# Shaping a minibinder for an Inovirus Gp2 family protein

This site asks a binder to handle two kinds of chemistry side by side. A helix exposes aromatic and aliphatic side chains, while the neighboring strands and loops present arginines, histidines and carboxylates, which are costly to bury without polar partners. The target is an Inovirus Gp2 family protein from Alcaligenaceae, possibly a single domain of it.

Target sequence: MKSHRYNPEYQAINFNTTLKALEVHPRLFVVRCDLRFPEVETLAQTDSRVITRFFASLKAKIRADLKRKEKAWRRKLSCNLNYVWVREYGDVNRKKHYHILLFLNKDVYHSLGDYLAIAGNLSSMIRQAWLSATNLNHPDFFPLVEFGRTFYLDKNSADIRFQIQGVLVIADYLAKNLTKRYGDGERSIGSSL

The starting binder has 63 residues in two helices: MSEETQKKIDELQKRARKEFEEIKEENKDLLDRGAGFDELEEFFDQLADLLQKTEEEIEEAKK

Modelled complex:
Amino acid sequence: MKSHRYNPEYQAINFNTTLKALEVHPRLFVVRCDLRFPEVETLAQTDSRVITRFFASLKAKIRADLKRKEKAWRRKLSCNLNYVWVREYGDVNRKKHYHILLFLNKDVYHSLGDYLAIAGNLSSMIRQAWLSATNLNHPDFFPLVEFGRTFYLDKNSADIRFQIQGVLVIADYLAKNLTKRYGDGERSIGSSL
Amino acid sequence: MSEETQKKIDELQKRARKEFEEIKEENKDLLDRGAGFDELEEFFDQLADLLQKTEEEIEEAKK
Repeated sequence: MKSHRYNPEYQAINFNTTLKALEVHPRLFVVRCDLRFPEVETLAQTDSRVITRFFASLKAKIRADLKRKEKAWRRKLSCNLNYVWVREYGDVNRKKHYHILLFLNKDVYHSLGDYLAIAGNLSSMIRQAWLSATNLNHPDFFPLVEFGRTFYLDKNSADIRFQIQGVLVIADYLAKNLTKRYGDGERSIGSSL
Repeated sequence: MSEETQKKIDELQKRARKEFEEIKEENKDLLDRGAGFDELEEFFDQLADLLQKTEEEIEEAKK
């Protein structure tokens, strides 16, 4: 089994994305989330570009939120969004879904916020970006985005190498090629590189 | 940073790596068969807890 767990090209993408994110921001907030489709058929579930629209929407929401925060904090702020994503298909419903790692500037975003809120925090921004990408403009679809545990990386921490190792274990598992291939010309992995 | 502080940090890092191996052993069946992401949520939670705890312990040792 161990010989089947790793694709070296995907491992390199995960490593380089993590290092790039740390080059841009020395303290990172790392968010794992899953992006799913509803039971009802939608055009978005057959559209290979939905994941690109998601990241474009999320970047736009971050830019708008930074402008609000700059006024409130009286500071120049930046948050470059780095990410990796993997496409997979569900065993039961055979619908695609995405597993995502997001790397954000911890100095701007250090928590997901209240999951009950429909606006005003990072979790609502991520959920709104997915609803925008899928054209499902209603908060009842917020559960299509599920969050896992979050992580911090700090370039100046004495245990930064252990922190990176931990995040890469998760990222490499996202890229693990355990399912049958769907040779449809659509990418099964991508990143902000 | 003092030699004593560095020794404390080295010990904490050694313990963290041992705990990581224990977490992997606790989840061995899932990891060995390449379980799906939903099945691995507890493993990911345990790893996140370990990473956070280790950073907190190291920062405390520097005081």

All structures and binding effects here are computed, and none has been checked by experiment. Each step is compared with the baseline, the best design up to that point.

## The target helix and its flanks

Step 1 makes the change F44K in the binder's second helix, where the phenylalanine lies against target I170 and Y173. The variant ranks lower, and its placement on the target is uncertain. Lysine probably suits this nonpolar patch poorly, bringing a charge and a flexible chain where there was a flat ring.

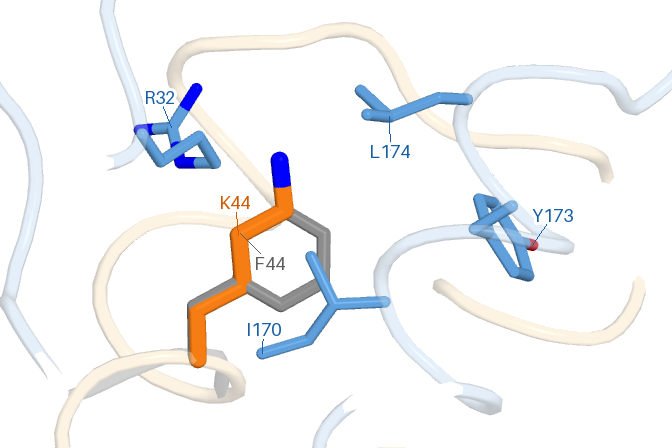
F44K, laid onto the earlier design's pose near target R32, I170, Y173 and L174, with the old side chain gray, the new one orange and target residues blue. Each close-up shows one of several predicted models, with close polar atoms joined by dashes; the description keeps to bonds found in a majority of the models.

Next door, step 2 tries F43L, replacing a ring that rests on target V169. Predicted affinity falls. No reliable complex emerges, so the new contacts are unknown. Since leucine is also hydrophobic, the ring's size or shape may be what counts.

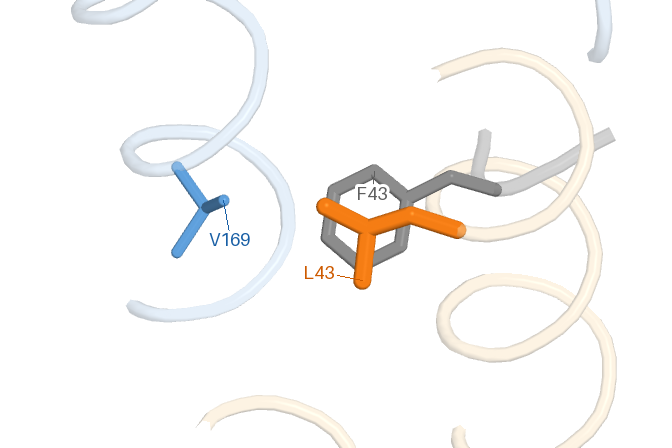
F43L beside target V169.

Step 3 pairs R17A with F20E in the binder's first helix. Both original residues contact target F162, and R17 also hydrogen-bonds to target Q165. The predicted effect is negative, with no dependable binding mode. Stripping cover from F162 and putting a carboxylate beside it could each contribute.

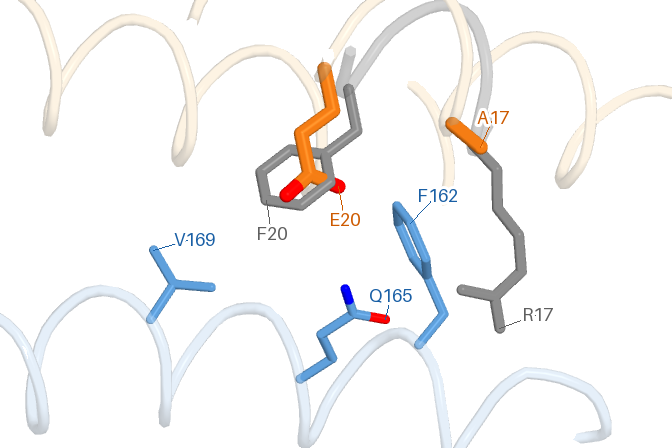
R17A and F20E near target F162, Q165 and V169.

In step 4, F44D removes the ring from target I170 and Y173, while A48N replaces a methyl group tucked against target R149 and F151. This design ranks lower and cannot be placed with confidence. Both changes put polar groups into close packing, where losing water is probably expensive.

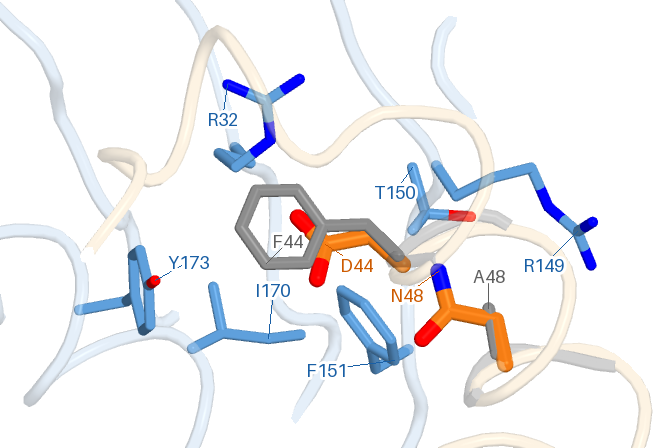
F44D and A48N, laid onto the earlier design's pose, with target R32, R149, F151, I170 and Y173.

Step 5 is T54F, at a threonine that only grazes target D159 and F162. Predicted affinity drops, and the docking is unresolved. A light contact need not mean an empty pocket, and the ring may simply lack room.

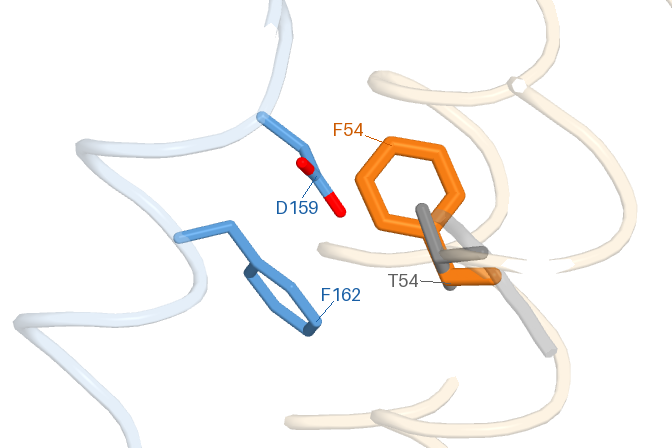
T54F near target D159 and F162.

F44M and L50N make up step 6. Binder F44 covers target I170 and Y173, and L50 meets target F162. The pair ranks below the baseline, without a trustworthy model of the complex. Methionine keeps the hydrophobicity but loses the ring, and asparagine makes a greasy contact polar; either could be responsible.

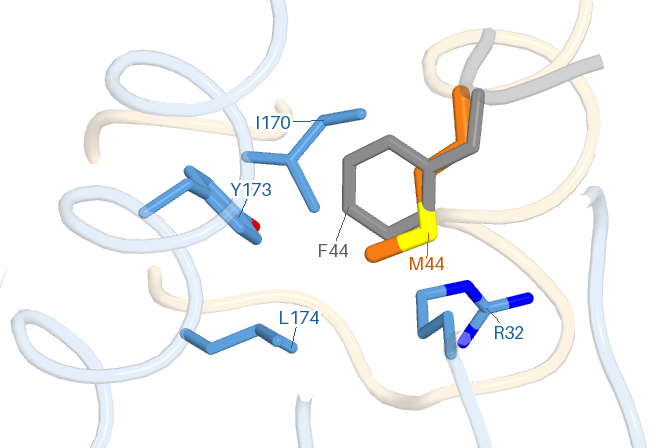
F44M among target R32, I170, Y173 and L174.

Step 7 combines R33Q, at a binder position with no lasting target contact, and L51D, at a leucine touching target F151 and F162. The predicted effect is negative, and the binder's position is left in doubt. A charge between aromatic rings is the likelier problem, although the changes are not separated.

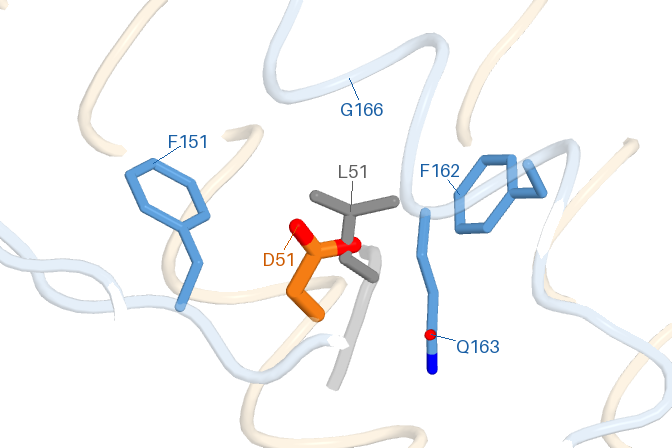
L51D near target F151, F162, Q163 and G166.

Step 8 alters the same leucine with L51Y and adds K62S, at a lysine that does not steadily engage the target. The variant ranks lower and finds no convincing fit. Tyrosine may be too bulky for the space by target F151 and F162, though K62S could also play a part.

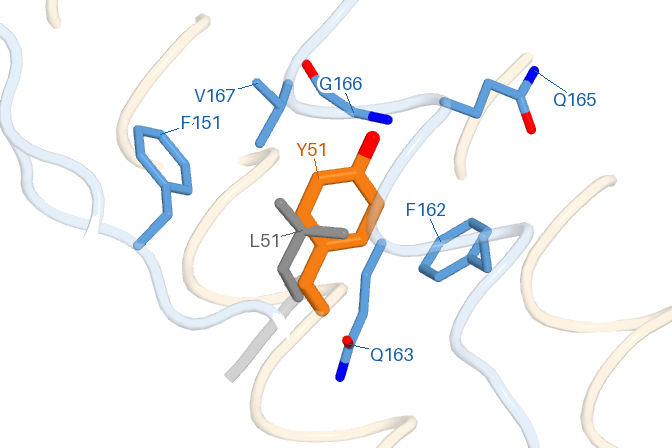
L51Y surrounded by target F151, F162, Q163, Q165, G166 and V167.

With A48R, step 9 replaces the alanine against target R149 and F151. Predicted affinity falls, and the modeled arrangement is unreliable. Crowding would fit both this result and the variant containing A48N, and arginine might additionally repel R149.

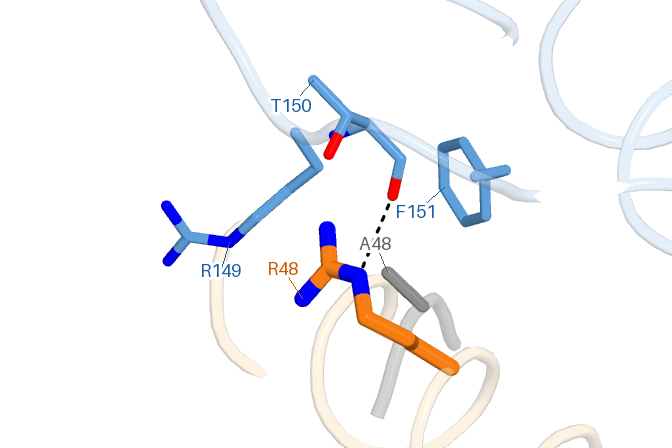
A48R beside target R149, T150 and F151.

## The charged strands and the area around Y173

Step 10 brings F37G and E41Y together near the start of the binder's second helix. F37 contacts target H99, Y173 and L174, while E41 forms a salt bridge with target R32. The design ranks far higher, and both changes enter the baseline.

The backbone of G37 now hydrogen-bonds to target E88. Binder Y41 lies against target D34 and H99 and hydrogen-bonds to D34 and R36. Elsewhere, binder F20 reaches target V169, and binder D38 gains a hydrogen bond to target H97, despite coming near the like charge of E88. Glycine plausibly lets the helix approach more closely while tyrosine supplies both a ring and a polar tip, but neither can be credited alone.

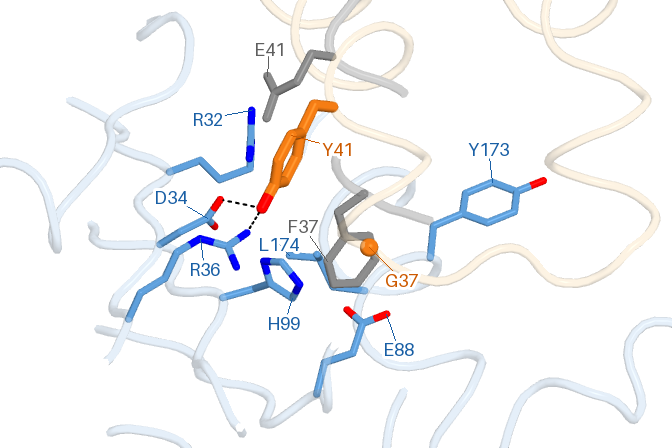
F37G and E41Y with target R32, D34, R36, E88, H99, Y173 and L174.

Step 11 applies L40A and F43Y. The leucine touches target Y173, and the phenylalanine now spans target V169 and Y173. Predicted affinity rises, so both are carried forward.

Binder A40 still meets Y173, and Y43 keeps the V169 contact. New hydrogen bonds run from the backbone of binder A35 to target Y173 and K176, and from that of binder L31 to target R5. Meanwhile, binder L47 leaves target G166, and binder E55 loses its bonds to target S157 and Q163. The smaller residue at 40 may let the binder's loop settle closer, while position 43 keeps the ring that F43L lacked.

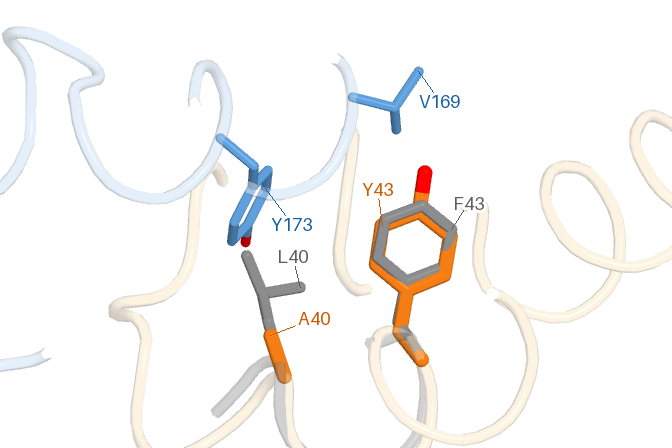
L40A and F43Y beside target V169 and Y173.

## The acidic patch at D154 and D159

Step 12 is E55H. In the baseline, this glutamate makes only glancing contact with target D159 and Q163. The predicted effect is positive, and H55 joins the baseline.

The histidine rests against target D154 and hydrogen-bonds to D159 and Q163. Binder Q52 also gains contact with target F151 and a hydrogen bond to the backbone of target Y152. Exchanging a carboxylate for a hydrogen-bond donor likely relieves repulsion from the aspartates while giving them a partner.

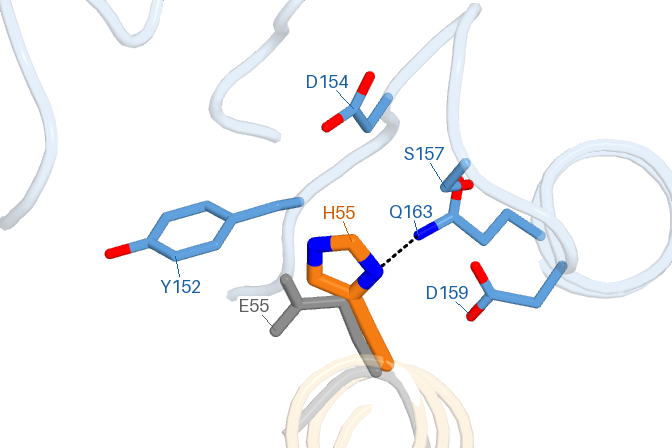
E55H near target Y152, D154, S157, D159 and Q163.

## The rim and the aliphatic contacts

Step 13 tries L31V. In the current baseline, this leucine touches target Y173, and its backbone hydrogen-bonds to target H4. The ranking is essentially unchanged, so L31 stays. Valine keeps the Y173 contact and bonds through its backbone to target K176, while binder A35 loses its own bond to K176. The exchange appears to balance out.

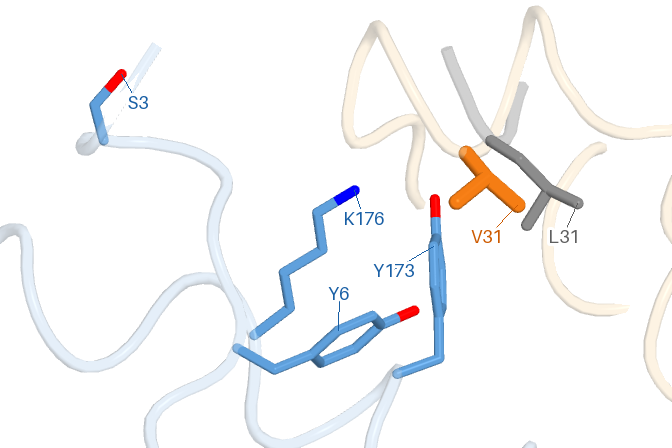
L31V with target S3, Y6, Y173 and K176.

Step 14 couples D38E with L51V. Binder D38 forms a salt bridge with target R36 and hydrogen-bonds to H97 and H99, close to E88. Binder L51 contacts target F151, F162, Q163 and G166. Predicted affinity holds about level, and the baseline is kept.

E38 preserves the salt bridge but loses the histidine bonds, V51 retains F151 and Q163, and binder H55 slips off target D154. Moving away from E88 might offset these losses. Valine presumably passes at 51 because it is nonpolar and compact, unlike aspartate or tyrosine.

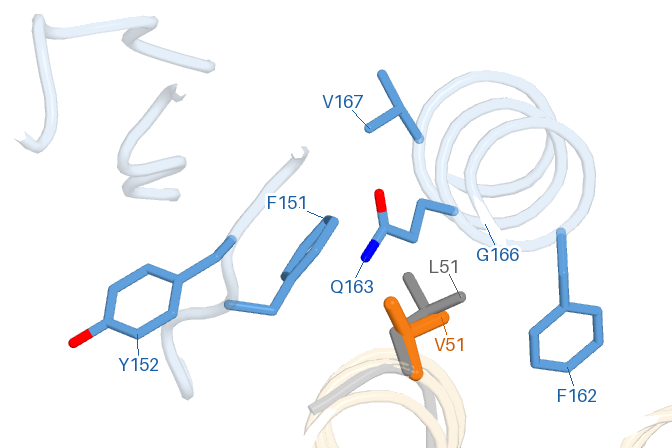
L51V among target F151, Y152, F162, Q163, G166 and V167.

In step 15, R17V replaces an arginine lying on target F162, and L31Q replaces the leucine that contacts target Y173 and H4. The predicted effect is neutral, and neither is adopted. V17 still meets F162, whereas Q31 only brushes Y173. Binder F20 and Y43 pick up target G166 and Y173, respectively, which may compensate. Arginine's charge seems dispensable at 17.

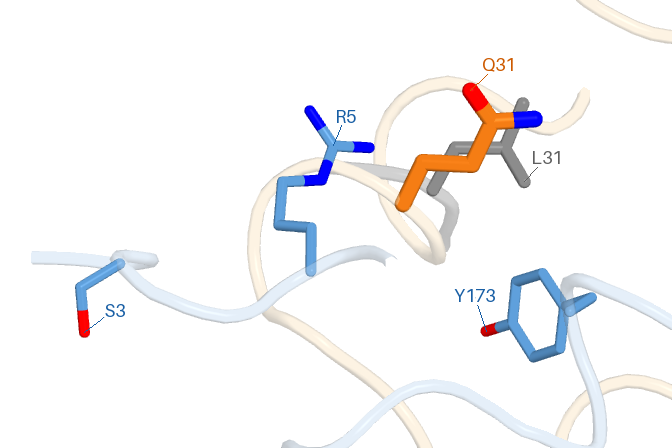
L31Q near target S3, R5 and Y173.

Step 16 makes the change L47I, where leucine sits against target V169 and I170. The variant ranks about even, leaving L47 in place. Isoleucine keeps I170 and trades V169 for G166, so a similar nonpolar volume apparently serves equally well.

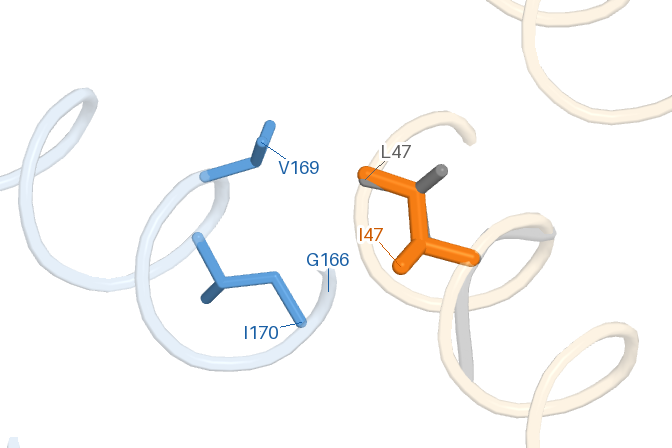
L47I beside target G166, V169 and I170.

F20L, in step 17, replaces the ring touching target F162 and V169. Predicted affinity barely moves, and the baseline stands. L20 contacts F162 and Q165, while binder K24 takes up V169. More distant contacts shift too, including a loss of packing by binder Y41, and they do not clearly explain the tie. Leucine may provide enough nonpolar cover, which the glutamate tried earlier would not.

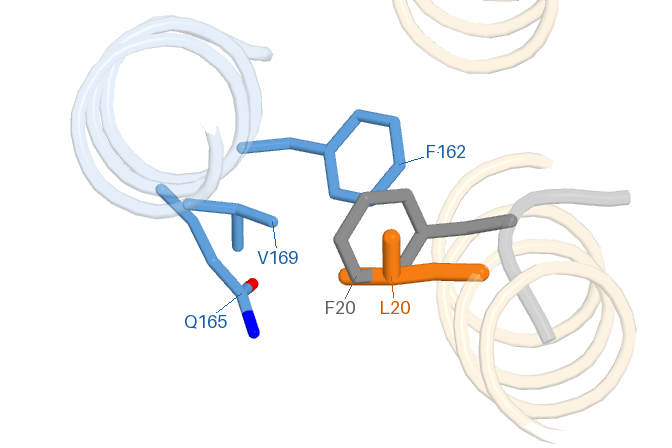
F20L near target F162, Q165 and V169.

## The assembled interface

The best design is the baseline from step 12, carrying F37G, L40A, E41Y, F43Y and E55H. It ranks far higher than the start, and its interface is modeled with confidence.

Final sequence: MSEETQKKIDELQKRARKEFEEIKEENKDLLDRGAGGDEAYEYFDQLADLLQKTHEEIEEAKK

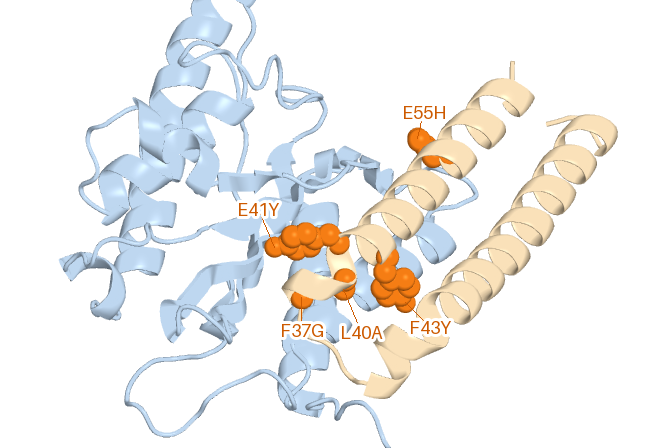
The whole final complex, with the target pale blue, the binder pale orange and side chains that differ from the start as orange spheres.

## What this target wants from a binder

The predictions favor nonpolar cover along the target helix from F162 to L174, supplied by binder positions 20, 44, 47, 50 and 51. Aromatic rings look best at 43 and 44, although only lysine is tried alone at 44. Position 51 suits a compact aliphatic residue, and 20 and 47 accept similar hydrophobic replacements. Binder positions 17 and 31 are fairly permissive.

Near the target's charged strands, the models favor glycine at binder position 37 paired with tyrosine at 41, and an acid at 38 facing target R36. Alanine at 40 is favored together with tyrosine at 43. At the other end, histidine at 55 suits target D154, D159 and Q163.

The predictions argue against charged residues at binder positions 20, 44 and 51, against bulk at 48 and 54, against leucine at 43 and against an acid at 55. Polar replacement at 50 and a large ring at 51 are also suspect. The warnings for 20, 50 and 51 rest on paired changes and are less certain.